# Mutating a minibinder against a phosphoesterase

The target is a phosphoesterase, or possibly one domain of it: MKIGIISDSHDNIEAIDRAVELLNKEYVQLTIHLGDIVSPFCFDYFRRLKSDFIGIFGNNDGEVLFLQQKSEGKLFKPPYEIEIEGKDFILMHEPFGINKLANEYDYVLYGHLHRIDIRQTQKGMIINPGELCGCLTKRRTMAILDTAKNTVKLMDV

The starting minibinder has 64 residues: NETVYMPSKVIPGLQLNLYFEDGKFTKVSGVWVDDQTKATVTKESFKKNDDGSYTLKFTAERKN

The site is a largely strand-built surface spanning the target's I116 to M125 and K149 to D156. The binder's first strand runs alongside it, with N1, T3 and Y5 forming backbone hydrogen bonds to the target's D156, L154 and V152. Nearby, the binder's Q15, V33 and Q36 gather around the target's Q120.

All structures and binding effects here are computed, not measured. Each candidate mutates the template, the best binder design so far, and is compared with it.

## K to D at position 9

This candidate is predicted to bind far worse than the template, here the starting design. K9 sits in a binder loop without steady target contact, yet reversing its charge leaves no reliable pose. The contacts don't explain why.

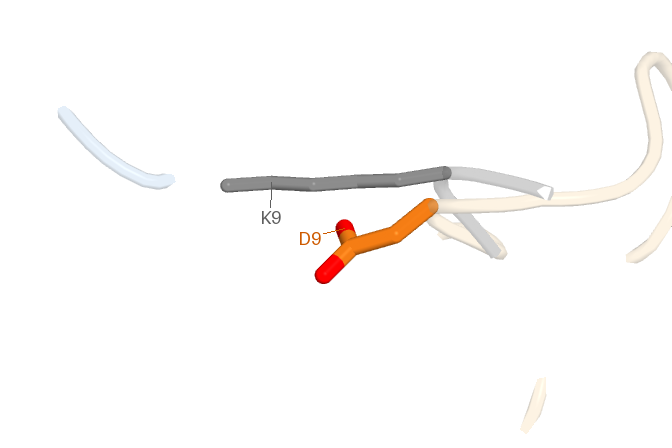
K to D at position 9, overlaid on the template's pose with no target residue in range; close-ups show old side chains gray, new ones orange and target residues blue. The close-ups each come from a single predicted structure, whose polar contacts are dashed; some don't hold up in repeat predictions, and the text doesn't count them.

## T to K at position 42

The predicted consequence for complex formation is a gain, and this becomes the template. Neither side chain, on the binder's fourth strand, steadily touches the target, so any benefit is presumably indirect.

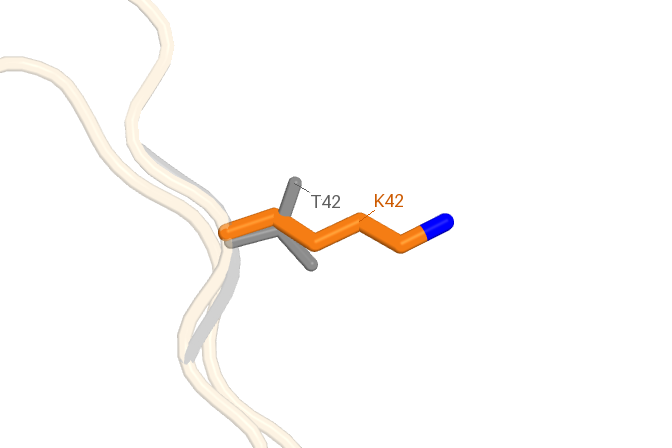
T to K at position 42, with no target residue in range.

## N to S at position 1, E to K at 2, Y to E at 5, D to Y at 34

Our model suggests these mutations greatly hinder recognition. No convincing complex emerges. The binder's E2 had rested against the target's K153 and M155, and its Y5 against I118. Putting a positive charge beside lysine and a carboxylate beside isoleucine could both hurt.

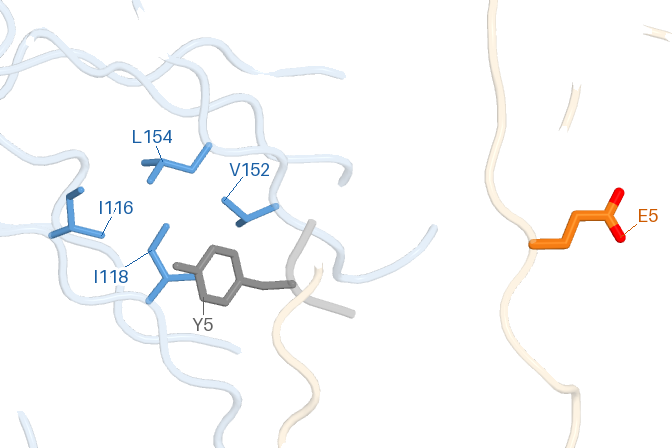
Y to E at position 5, overlaid on the template's pose near target I116, I118, V152 and L154.

## Q to F at position 15

This variant is predicted to bind about as well as the template, which stays. On the binder's second strand, glutamine's hydrogen bond to the target's Q120 backbone gives way to a ring against Q120 and M125. The binder's P7 and Q36 also lose their packing on target Q120 and R119, so gains and losses may cancel.

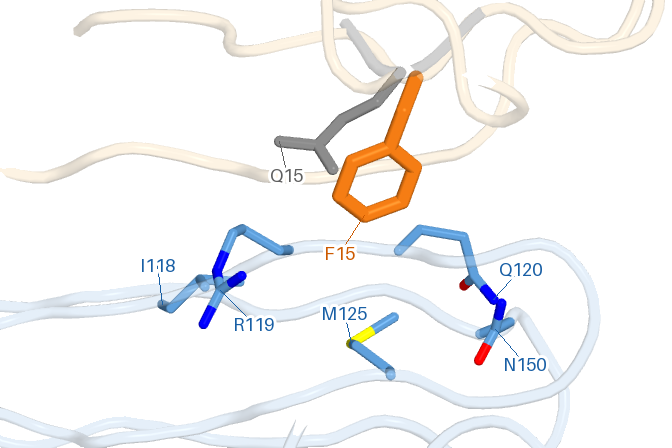
Q to F at position 15, with target R119, Q120 and M125.

## Y to M at position 5

The computed effect on binding is a loss. Methionine keeps the backbone bond to the target's V152 and still touches I118, but a flexible chain may cover that surface less well than a ring. The binder's E2 also ends up near the target's like-charged E26.

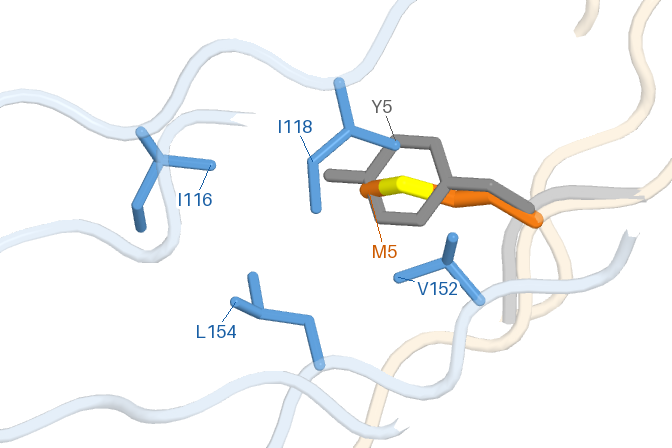
Y to M at position 5, with target I116, I118, V152 and L154.

## N to H at position 1, E to D at 2, Y to W at 5

The model suggests recognition suffers badly, and it finds no dependable pose. Tryptophan may be too bulky beside the target's I118, or aspartate too short to lie along K153 and M155.

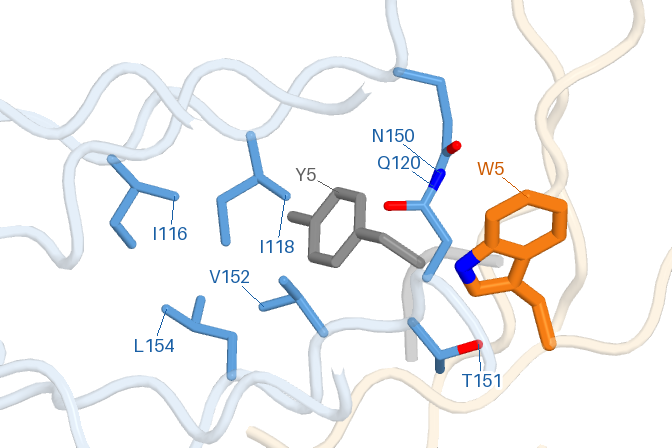
Y to W at position 5, overlaid on the template's pose near target I118, Q120 and V152.

## Y to F at position 5, Q to Y at 15, T to S at 55

Predicted binding roughly matches the template, which is kept. The binder's F5 extends its packing from the target's I118 to R119, Q120 and M125, while its Y15 hydrogen-bonds to Q120 and N150. Position 55 stays out of contact. The binder's P7 and Q36 again lose packing, perhaps offsetting the new contacts.

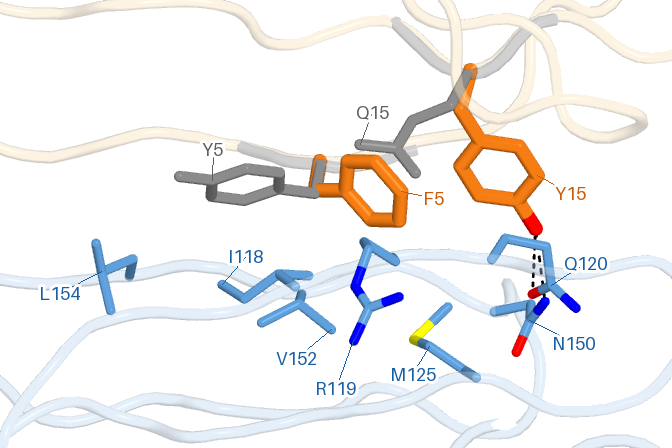
Y to F at position 5 and Q to Y at 15, with target I118, Q120, M125 and N150.

## E to V at position 2, P to D at 7, V to S at 33

The prediction is a large loss, with no trustworthy pose. The glutamate beside the target's K153 is gone, and polar groups replace the nonpolar P7 and V33 that leaned on the target's Q120. Any of these could be responsible.

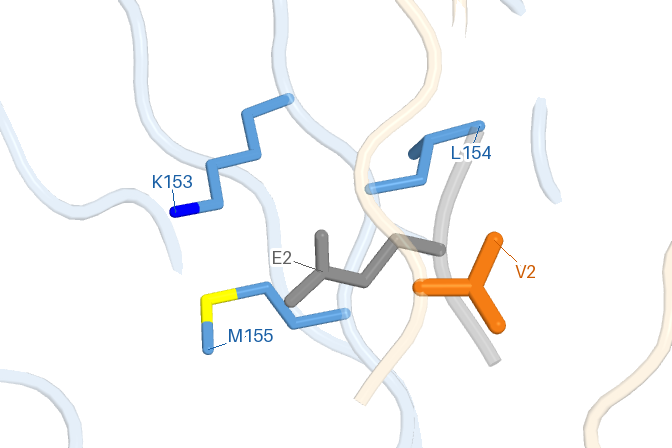
E to V at position 2, with target K153, L154 and M155.

## E to D at position 2

Our model suggests this mutation alone severely hinders recognition. Aspartate keeps the charge but is one carbon shorter, and the pose becomes uncertain. Glutamate's reach along the target's K153 and M155 therefore seems to matter.

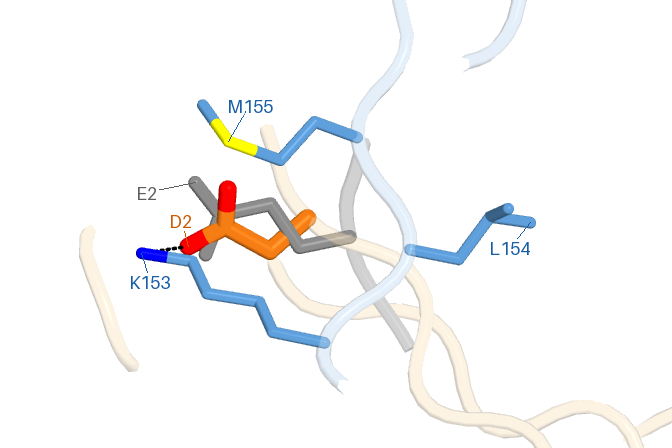
E to D at position 2, with target K153, L154 and M155.

## T to V at position 3, V to T at 10, K to L at 43

This candidate is a better predicted binder and becomes the template. The binder's V3 retains the backbone bond to the target's L154, while positions 10 and 43 make no steady target contact. Valine suits strands and might steady the pairing, but the contacts single out no cause.

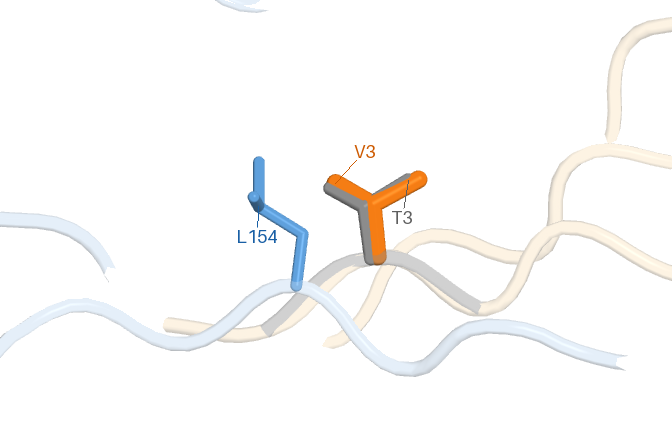
T to V at position 3, with target L154.

## V to E at position 4, Y to T at 5, V to N at 33

Modelled complex formation drops sharply, leaving no credible pose. The binder's V4 had packed on the target's K153, Y5 on I118 and V152, and V33 on Q120 and T121. The more polar replacements probably serve those contacts poorly, even with glutamate near a lysine.

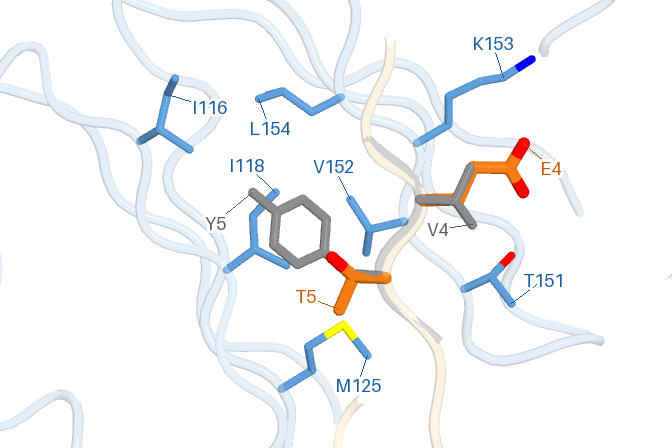
Y to T at position 5 and V to E at 4, with target I118, V152 and K153.

## N to G at position 1, Y to I at 5, M to Q at 6, D to A at 34

The model points to much poorer recognition and cannot place the binder with confidence. Position 5 loses its ring beside the target's I118, position 6 turns polar against T151, and glycine may loosen the end paired with D156. The binder's D34 had only grazed target Q122.

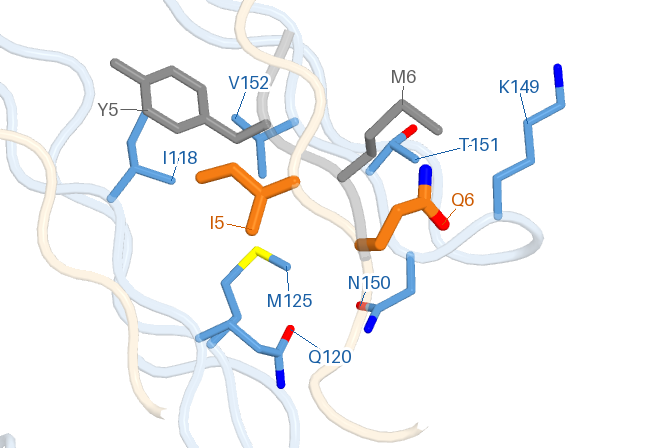
Y to I at position 5 and M to Q at 6, with target I118, T151 and V152.

## K to D at position 9, Q to F at 15, N to Q at 17, F to Y at 58

This variant is predicted to bind better and takes over as template. The binder's F15 lies against the target's R119, Q120 and M125, and its N1 gains another hydrogen bond to D156. Positions 9, 17 and 58 have no steady target contact. Tried singly on earlier templates, D9 was far worse and F15 neutral, so context evidently matters.

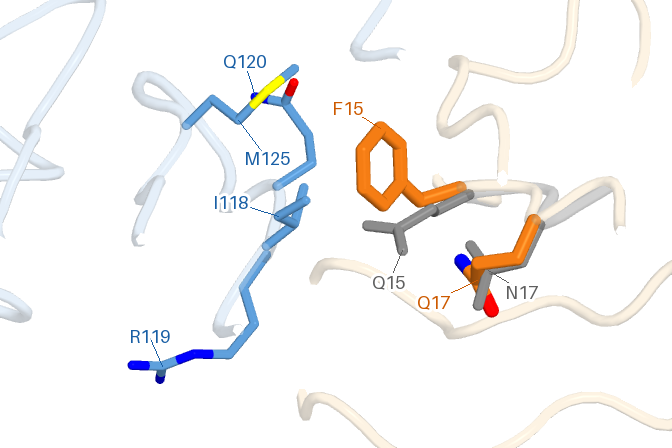
Q to F at position 15 and N to Q at 17, with target I118, R119, Q120 and M125.

## V to T at position 3, T to V at 10, F to Q at 15, D to E at 34

The computed result is a large loss. Glutamine regains its bond to the target's Q120 backbone but gives up the packing on R119 and M125, a plausible contributor. Position 3 still pairs with target L154, position 10 stays out of contact, and position 34 loses its faint touch on Q122.

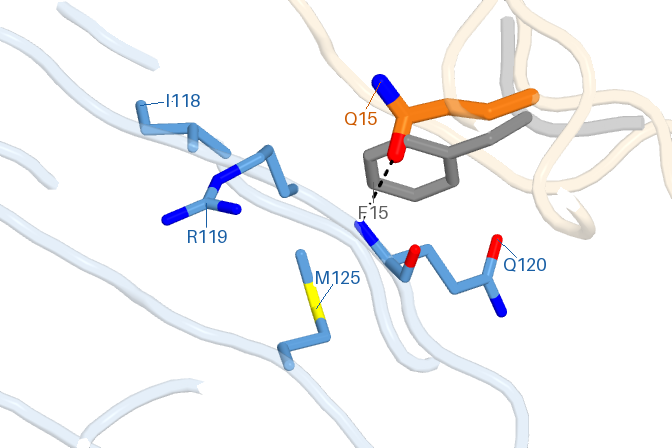
F to Q at position 15, with target R119, Q120 and M125.

## N to F at position 1, Y to E at 5, F to I at 15, Q to D at 36

Our model suggests recognition is heavily impaired, with no settled pose. The rings facing the target's I118 and M125 are both removed, and the residues that hydrogen-bonded to its D156 and Q120 are replaced. Blame can't be divided among them.

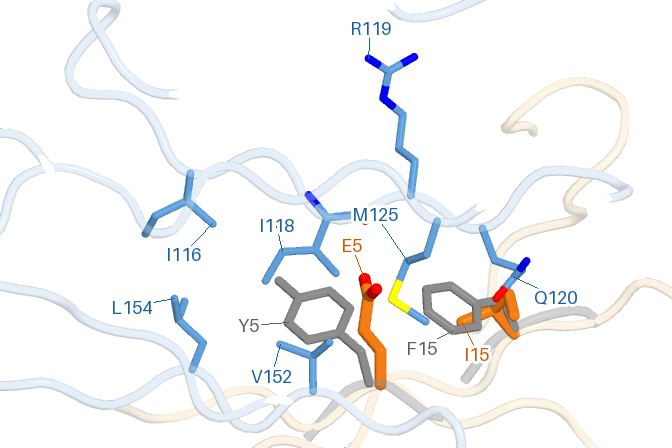
Y to E at position 5 and F to I at 15, overlaid on the template's pose near target I118, Q120 and M125.

## V to E at position 4, Y to D at 5, P to I at 7, F to W at 15

This candidate is a far worse predicted binder and lacks a reliable pose. Acids replace the side chains packed on the target's K153 and I118, and tryptophan may crowd the space by M125. The binder's P7 had only brushed target K149 and N150.

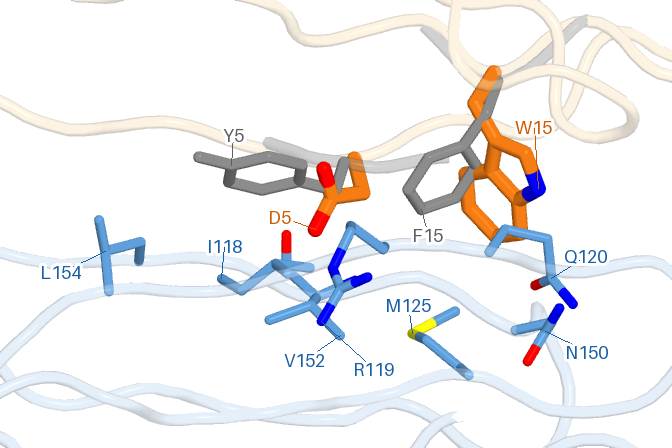
F to W at position 15 and Y to D at 5, overlaid on the template's pose near target I118, Q120 and M125.

## E to D at position 2, V to L at 3, V to Q at 4, V to Q at 33

Predicted complex formation falls steeply, and no clear pose remains. Shortening E2 beside the target's K153 and M155 was already enough for that in an earlier template, so we learn little about the valine replacements.

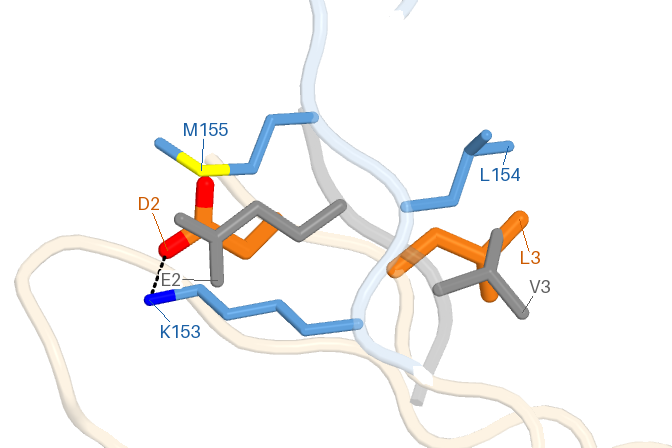
E to D at position 2 and V to L at 3, with target K153, L154 and M155.

## F to D at position 15

The model suggests this mutation hinders recognition. Aspartate touches the target's Q120 but no longer R119 or M125, and the binder's N1 loses its extra bond to D156. A small acid apparently cannot replace the ring, despite the nearby arginine.

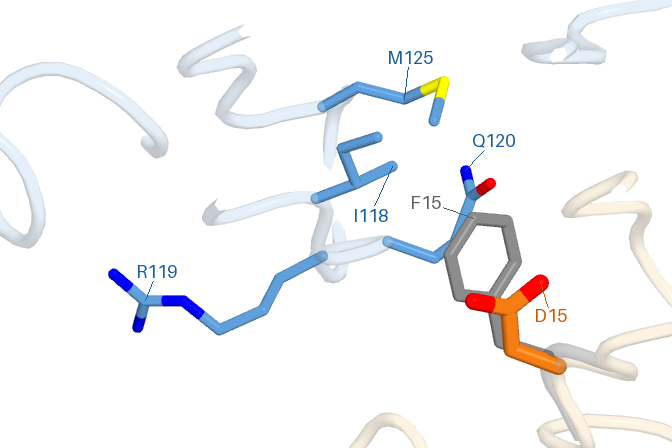
F to D at position 15, with target R119, Q120 and M125.

## What the target wants

The best design is the last template, predicted to bind far better than the start, with a confidently modelled interface: NEVVYMPSDTIPGLFLQLYFEDGKFTKVSGVWVDDQTKATVKLESFKKNDDGSYTLKYTAERKN

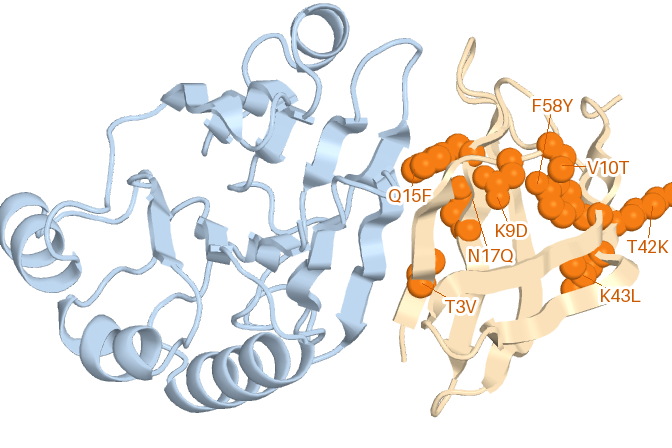
The final complex, with the target pale blue, the binder pale orange and side chains that differ from the start as orange spheres.

It carries V3, D9, T10, F15, Q17, K42, L43 and Y58. Only V3 and F15 steadily contact the target, so some of the predicted gain is probably indirect.

The predictions favor a first strand whose positions 1, 3 and 5 pair with the backbone of the target's D156, L154 and V152. They favor glutamate at position 2, along K153 and M155, and tyrosine or perhaps phenylalanine at 5, against I118. In the final context, they also favor phenylalanine at 15, covering R119, Q120 and M125.

The binder's V4, M6 and V33 supply nonpolar packing on the target's K153, T151 and Q120/T121, and its Q36 bonds to the Q120 backbone. Keeping them is prudent, although they were only changed in groups.

The clearest things to avoid, by these predictions, are aspartate at 2 or 15 and methionine at 5. Every candidate with an acid at 4 or 5 also fared far worse, though always alongside other mutations.